# Nanobody design against a type II secretion system F family protein

The target is a type II secretion system F family protein from *Ligilactobacillus animalis*, possibly a single domain of it.

Target sequence: MAKWTLRQQANFFDLLADLLTAGFSLKQALQSLKMFLPKNGLATVIAELENGQSFSQALRSKVTTNIYCQLVIAEKHGSVDQSVLQLGKYLKKACATT

Starting nanobody, numbered sequentially: QVQLVESGGGLVQAGGSLRLSCAASGRGLIIFNMGWFRQAPGKEREFVAVVDLFSGSTDYAHSVKGRFTISRDNAKNTVYLQMNSLKPEDTAVYYCAVSKGTSMRGGFAYWGQGTQVTVSS

The two are predicted to dock like this:
Amino acid sequence: MAKWTLRQQANFFDLLADLLTAGFSLKQALQSLKMFLPKNGLATVIAELENGQSFSQALRSKVTTNIYCQLVIAEKHGSVDQSVLQLGKYLKKACATT
Amino acid sequence: QVQLVESGGGLVQAGGSLRLSCAASGRGLIIFNMGWFRQAPGKEREFVAVVDLFSGSTDYAHSVKGRFTISRDNAKNTVYLQMNSLKPEDTAVYYCAVSKGTSMRGGFAYWGQGTQVTVSS
Repeated sequence: MAKWTLRQQANFFDLLADLLTAGFSLKQALQSLKMFLPKNGLATVIAELENGQSFSQALRSKVTTNIYCQLVIAEKHGSVDQSVLQLGKYLKKACATT
Repeated sequence: QVQLVESGGGLVQAGGSLRLSCAASGRGLIIFNMGWFRQAPGKEREFVAVVDLFSGSTDYAHSVKGRFTISRDNAKNTVYLQMNSLKPEDTAVYYCAVSKGTSMRGGFAYWGQGTQVTVSS
């Protein structure tokens, strides 16, 4: 599976944050995004999480190293949900300036 | 901030069944593990059961294995504890707990107010 483009990463985190804010579980949110973001290849991400891989590990091959490291740190501190919200905002802004 | 609401407690005769529910709410939550602990009068709080909300993997205290079943709602941050073959020794306040970490063994930092379960002879 190819690494996501910056725009694919931005779309993923932005829409994931929206669905989580609407009250969906992580599992339901990712299943919904699989249909809306077919180019992100989310079936693989979902399968890795179902097999017990961490959130950061399931995304390792998809996101930039900086985002991967941020997610690893967030997992250590139990703050992945905060990181998802922040990444959605940050990457949306980064895409707008390029 | 995580808000936890338990329900389903009550009085039941020995050998009976109860089903507990716990819903977690908050802004943009990602919760990996939800579980149940219990505390009988004069005793330390003890682990009962836990489920990984994504994979569905479960773990149980030895004293409840085979009698209690923890399960999850696939769409929401909600768990259930089906308690069968209840004994007077199961009498306690049952607390829902949440971990935002990925370990099933610890990091339960968020707790509900508890629901009373009383099993009479």

Every structure and every effect on binding described here comes from computation rather than experiment.

## CDR2 and its neighbouring loops

True or false: p.Phe54Tyr + p.Gly101Asn would boost the binder's affinity for the target.

Result: False; predicted affinity falls sharply. In the starting design, our current lead, Phe54 of CDR2 rests against the target's Leu26, Lys27, Leu30, Ile46, Leu49 and Glu50, and hydrogen-bonds through its backbone to Lys27. The binder's Gly101, in CDR3, only grazes target Glu75. The candidate has no reliable modelled position on the target, and either change could be responsible.

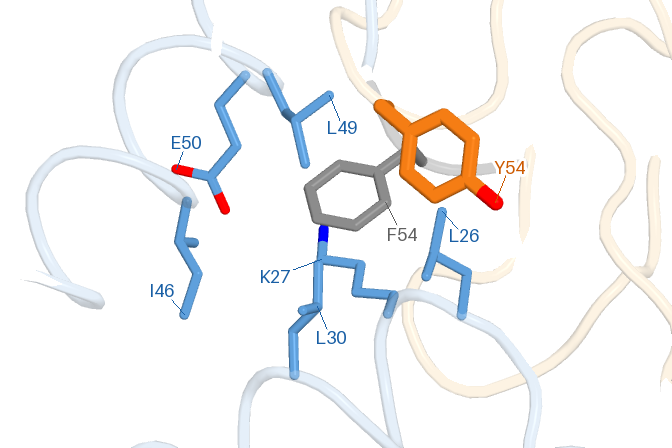
The p.Phe54Tyr change beside target Leu26, Leu30, Ile46 and Leu49, with the old side chain gray, the new one orange and target residues blue. Throughout, dashed lines are the polar contacts of just the one model drawn; only those that persist from model to model count as bonds in the text.

How would binding shift if the binder took on p.Gly28Tyr + p.Phe54Thr?

Result: It would likely weaken greatly. The binder's Gly28, in CDR1, lightly touches target Leu20, Thr21 and Asp81. Tyrosine adds bulk there, while threonine may be too small to replace Phe54's ring. No dependable complex emerges to separate these effects.

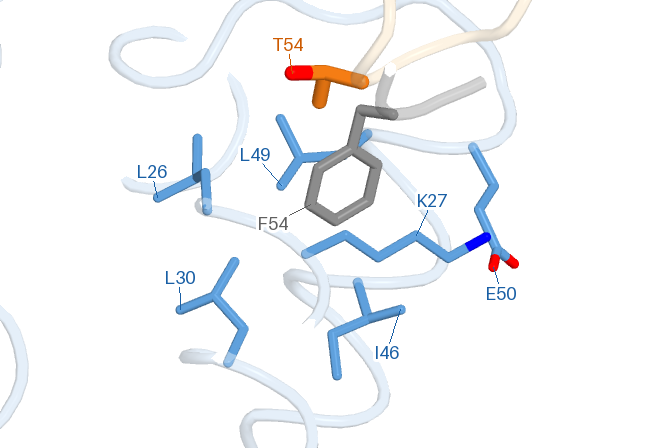
The p.Phe54Thr change with target Leu26, Lys27, Leu30 and Ile46.

Would the p.Phe32Met + p.Lys100Arg candidate bind better or worse than the current lead?

Result: Worse, by prediction. In CDR1, Phe32 lies against target Phe55, whereas methionine only brushes target Leu26 and Leu49. In CDR3, Arg100 keeps lysine's salt bridge to target Asp81 and adds a hydrogen bond to the Gly78 backbone. The binder's Ala75 also loses touch with target Gln28. The missing aromatic pairing may matter, but neither change is isolated.

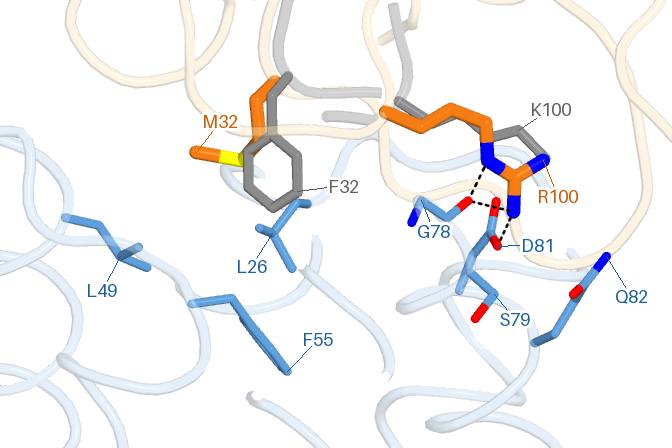
The p.Phe32Met + p.Lys100Arg changes with target Leu26, Phe55, Gly78 and Asp81.

Would p.Phe54Gln hurt how this binder sticks to the target?

Result: Yes, it is predicted to hurt badly. This change alone leaves the binder without a convincing placement. A polar amide probably cannot replace a flat, nonpolar ring among the target's leucines and isoleucine.

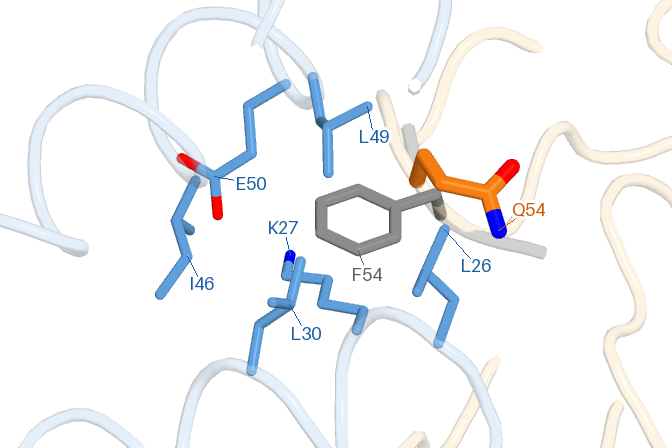
The p.Phe54Gln change with target Leu26, Leu30, Ile46 and Leu49.

Relative to the current lead, is p.Gly28Glu + p.Phe54Ile a tighter or a looser binder?

Result: Much looser, as modelled, with no trustworthy bound arrangement. Isoleucine keeps binder position 54 hydrophobic but alters its shape, while Glu28 could bring negative charge near target Asp81. Either might be the problem.

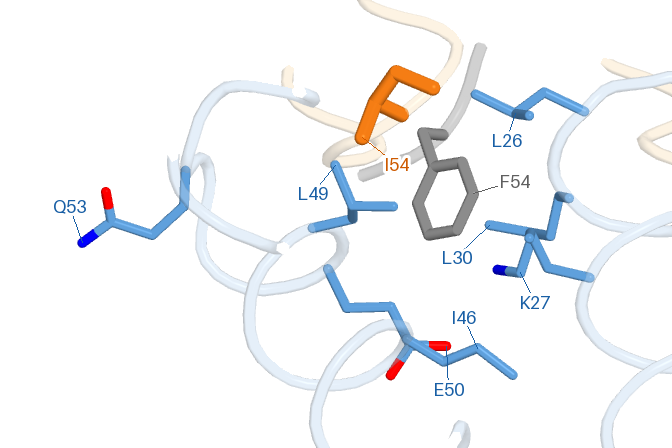
The p.Phe54Ile change, overlaid on the earlier design's pose, with target Leu26, Leu30, Ile46 and Leu49.

What is the net effect on binding of p.Leu29His + p.Phe54Arg?

Result: A large predicted loss. The binder's Leu29, in CDR1, only skims target Leu20 and Asp81. Arg54 would put positive charge into a mostly greasy patch beside target Lys27, a plausible penalty, though the candidate's placement is too uncertain to show this.

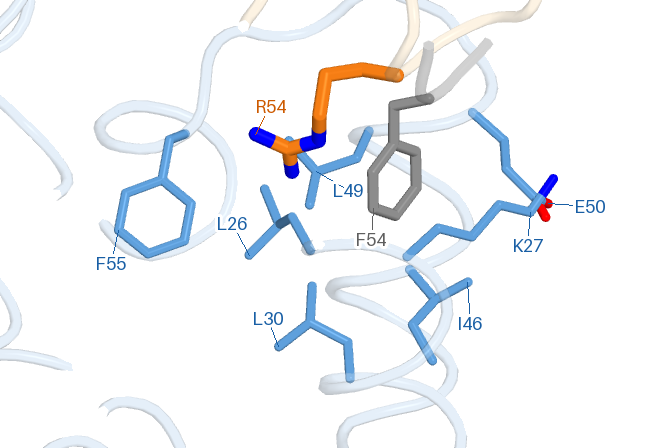
The p.Phe54Arg change, overlaid on the earlier design's pose, with target Leu26, Lys27, Leu30 and Glu50.

## The CDR2 edge and CDR3

True or false: p.Ser55Asn + p.Ser103Gly would raise affinity for the target.

Result: True, predicted affinity goes up. In CDR2, Ser55 sits against target Glu50; asparagine keeps that contact and adds a hydrogen bond to Glu50's backbone. Position 103 in CDR3 has no persistent target contact before or after. The longer amide offers the visible explanation, though glycine could contribute through loop shape. Both changes carry forward in the new current lead.

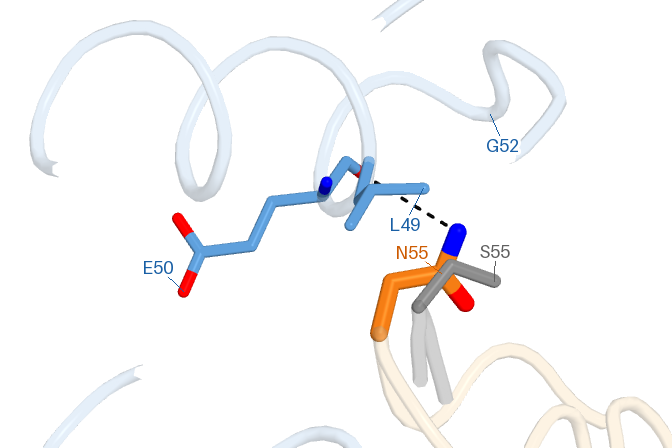
The p.Ser55Asn change with target Leu49, Glu50 and Gly52.

How would binding shift if the current lead took on p.Lys100Arg alone?

Result: It would likely weaken substantially. Like lysine, Arg100 touches target Gly78 and forms a salt bridge with Asp81, and it again adds a hydrogen bond to Gly78's backbone. Elsewhere, the binder's Arg27 moves away from the like-charged target Lys89. These seemingly favorable contacts do not explain the loss.

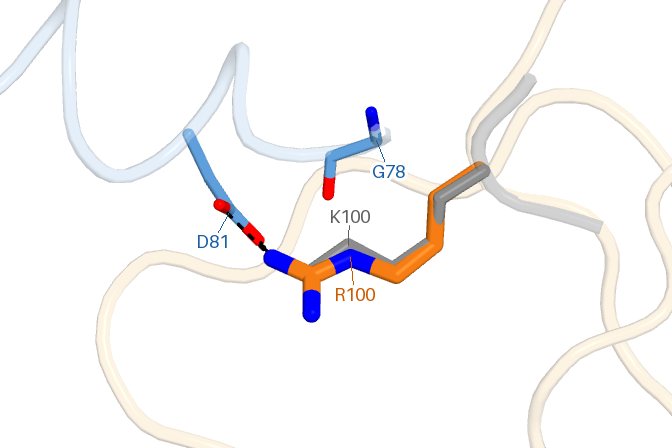
The p.Lys100Arg change with target Gly78 and Asp81.

Would the p.Gly101Leu candidate bind better or worse than the current lead?

Result: Better, according to the prediction. The binder's Gly101 has no stable contact in the current lead, whereas leucine lightly reaches target Glu75, Lys76, His77 and Gly78. Its neighbour Lys100 also regains close packing against target Asp81. Leucine may cover a little more surface or steady CDR3. This candidate becomes the current lead.

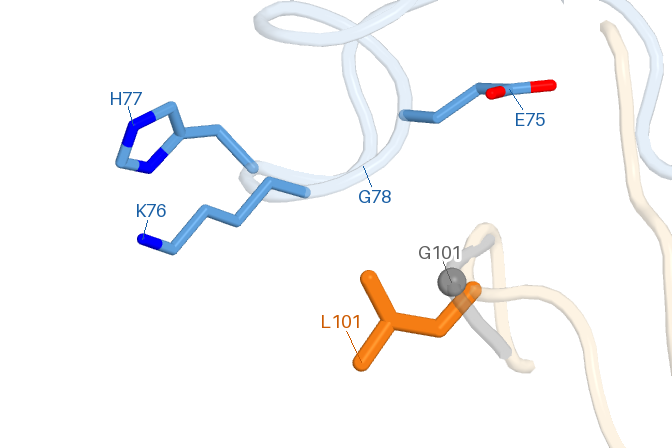
The p.Gly101Leu change with target Glu75, Lys76, His77 and Gly78.

## CDR1 at position 30

Would p.Ile30Tyr hurt the binder's hold on the target?

Result: Yes, it is expected to hurt severely. The binder's Ile30 nestles against target Leu20, Leu26, Val80 and Asp81, with a backbone hydrogen bond to Asp81. With tyrosine, no credible complex is found. The site probably suits a compact hydrophobic side chain better than a large ring bearing a hydroxyl.

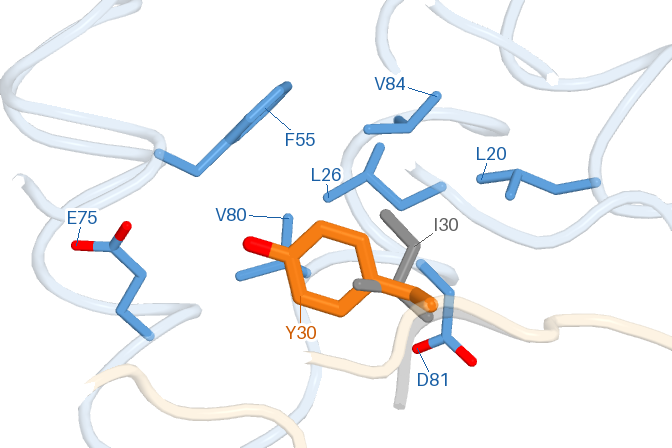
The p.Ile30Tyr change with target Leu20, Leu26, Val80 and Asp81.

Is p.Ile30Asn + p.Leu101Tyr a tighter or a looser binder than the current lead?

Result: Far looser, by prediction, and without a settled placement. Asparagine is close to isoleucine in size but polar, which probably suits the target's leucines and valine poorly. The added bulk at binder position 101 may also contribute.

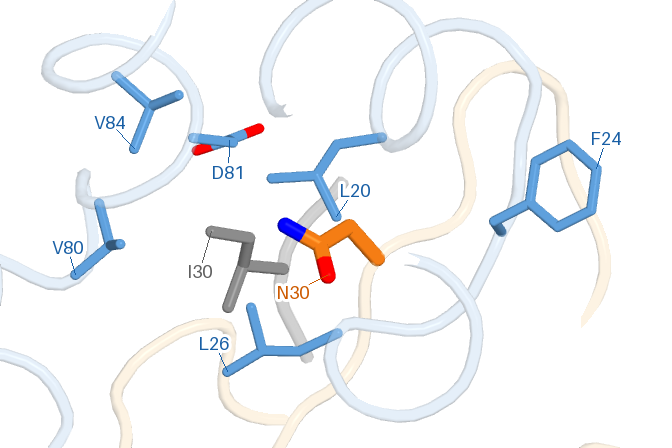
The p.Ile30Asn change with target Leu20, Leu26, Val80 and Asp81.

What is the net effect on binding of p.Ile30Leu + p.Asn55Ser?

Result: A net loss in predicted binding. The binder's Leu30 keeps isoleucine's partners and backbone hydrogen bond. Asn55, which in the current lead presses against target Glu50 without its earlier hydrogen bond, gives way to a serine that hardly reaches it. This fits a benefit from asparagine, although leucine's different branching could also carry a cost.

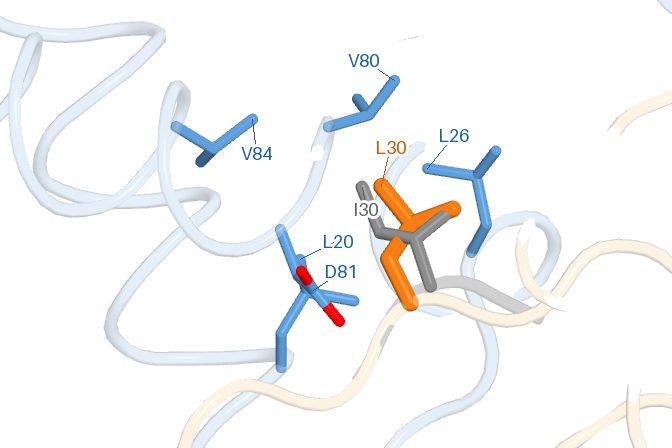
The p.Ile30Leu change with target Leu20, Leu26, Val80 and Asp81.

## Across CDR1 and CDR2

True or false: p.Gly28Arg + p.Phe54Val would boost affinity.

Result: False; computed affinity drops steeply, and the binder cannot be placed with confidence. Valine is hydrophobic but probably too short to span Phe54's patch on the target. The effect of Arg28 cannot be separated from this.

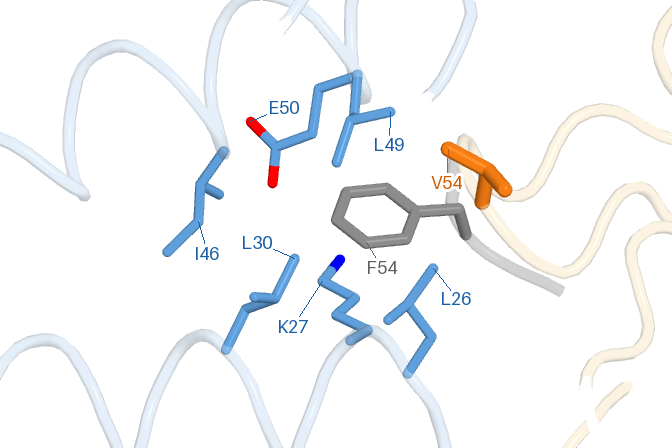
The p.Phe54Val change, overlaid on the earlier design's pose, with target Leu26, Leu30, Ile46 and Leu49.

How would binding shift with p.Arg27Leu + p.Gly28Tyr?

Result: It would likely weaken greatly. In CDR1, Leu27 removes the positive charge near target Lys89 but makes no lasting contact, while Tyr28 settles against target Thr21 and Leu85. The binder's Lys100, however, no longer packs against target Asp81. Replacing a flexible glycine may strain the loop, though the contacts leave the cause unclear.

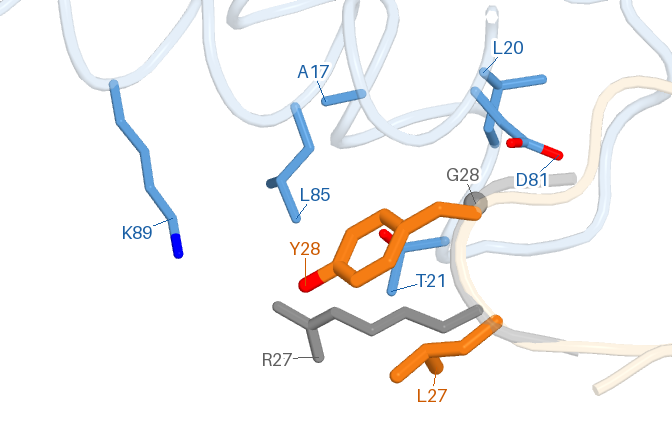
The p.Arg27Leu + p.Gly28Tyr changes with target Thr21, Asp81, Leu85 and Lys89.

Would p.Gly28Arg + p.Phe54Tyr bind better or worse than the current lead?

Result: Much worse, as predicted. The binder's Arg28 lies against target Thr21 and Leu85, hydrogen-bonding to Thr21. Tyr54 keeps most of phenylalanine's partners but loses target Ile46 and the backbone hydrogen bond to Lys27. The binder's Ala75 gains a hydrogen bond to target Ser25, while Lys100 loses packing against Asp81. The added hydroxyl may keep the ring from seating fully, but Arg28 could share the blame.

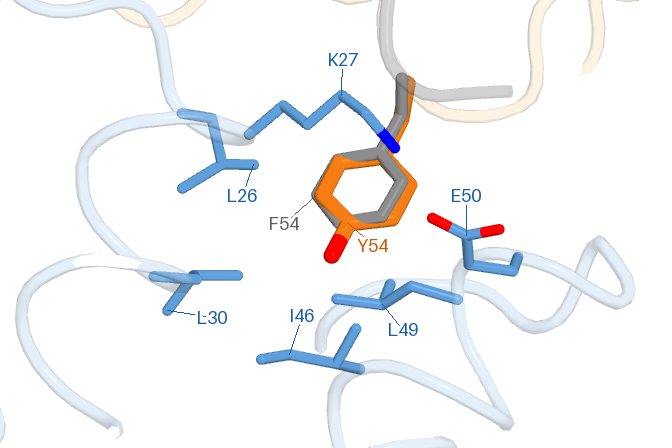
The p.Phe54Tyr change with target Leu26, Lys27, Leu30 and Ile46.

Would p.Leu29Phe + p.Phe32Tyr hurt binding?

Result: Yes, the predicted harm is large. The binder's Phe29 stays as peripheral as leucine was. Phe32, by now only brushing target Leu26 and Phe55, becomes a tyrosine that hydrogen-bonds to target Glu75, and the binder's Arg27 gains hydrogen bonds to the target backbone at Thr21 and Ala22. However, framework residues Asn74 and Ala75 lose their hydrogen bonds to target Ser25, and Ala75 leaves target Gln28. The binder seems to shift, trading framework contacts for less useful ones.

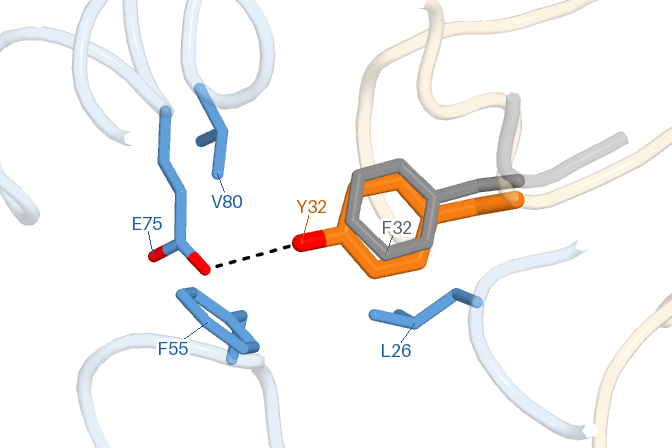
The p.Phe32Tyr change with target Leu26, Phe55, Glu75 and Val80.

Is the p.Phe54Gly candidate a tighter or a looser binder?

Result: Far looser in the model, with no reliable complex. Glycine can still offer a backbone hydrogen bond, so the missing ring, perhaps with added loop flexibility, is the likely cause.

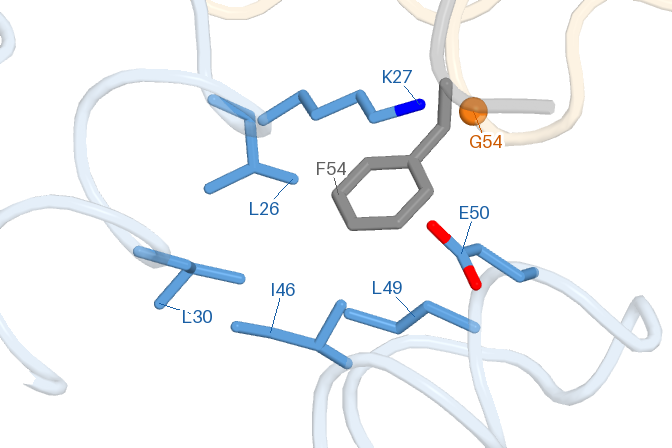
The p.Phe54Gly change, overlaid on the earlier design's pose, with target Leu26, Leu30, Ile46 and Leu49.

What is the net effect on binding of p.Ile30His + p.Phe54Asp?

Result: A heavy predicted loss, with no convincing placement. Both of the binder's main hydrophobic contacts turn polar, and Asp54 could also be repelled by target Glu50. Their separate costs are unknown.

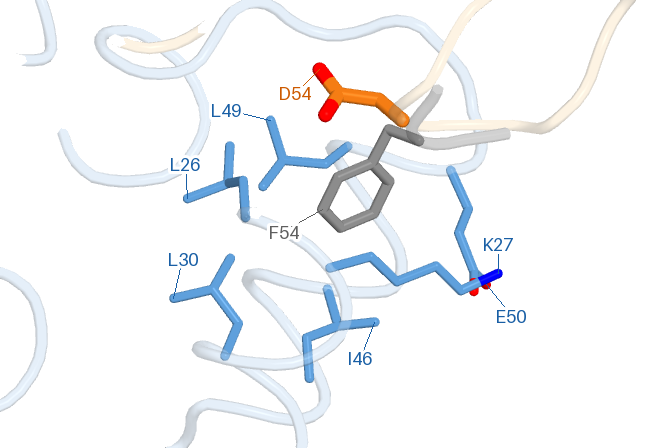
The p.Phe54Asp change, overlaid on the earlier design's pose, with target Leu26, Lys27, Leu30 and Glu50.

## What the target wants

The best design carries p.Ser55Asn + p.Gly101Leu + p.Ser103Gly. It is predicted to bind far better than the starting nanobody, with moderate confidence in the modelled interface.

Its sequence: QVQLVESGGGLVQAGGSLRLSCAASGRGLIIFNMGWFRQAPGKEREFVAVVDLFNGSTDYAHSVKGRFTISRDNAKNTVYLQMNSLKPEDTAVYYCAVSKLTGMRGGFAYWGQGTQVTVSS

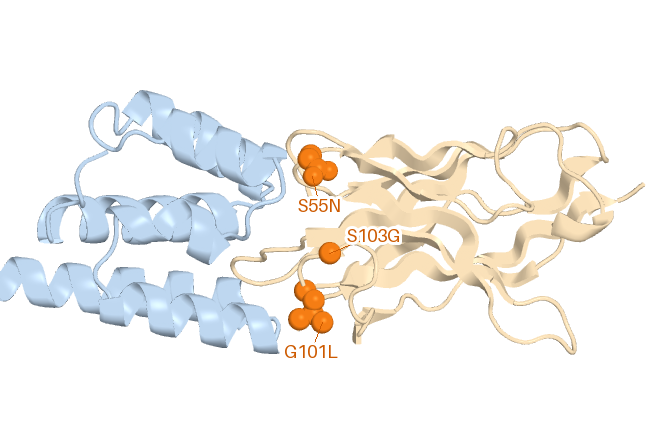
The whole final complex, with the target pale blue, the binder pale orange and the side chains that differ from the start as orange spheres.

The predictions favor two hydrophobic anchors on the binder: phenylalanine at 54, against target Leu26, Leu30, Ile46 and Leu49, and isoleucine at 30, against target Leu20, Leu26 and Val80. Around them, they favor lysine at 100 paired with target Asp81, leucine at 101 along the edge, and asparagine at 55 against target Glu50, the last introduced together with Gly103. The framework hydrogen bonds from Asn74 and Ala75 to target Ser25 also appear worth preserving.

They disfavor shrinking the Phe54 ring or making it polar, tyrosine at 30, and arginine at 100. Candidates replacing the binder's Gly28, Leu29 or Phe32 also fared worse, though always alongside another change. On this target, an extra hydrogen bond often fails to improve predicted binding, especially when existing contacts are lost.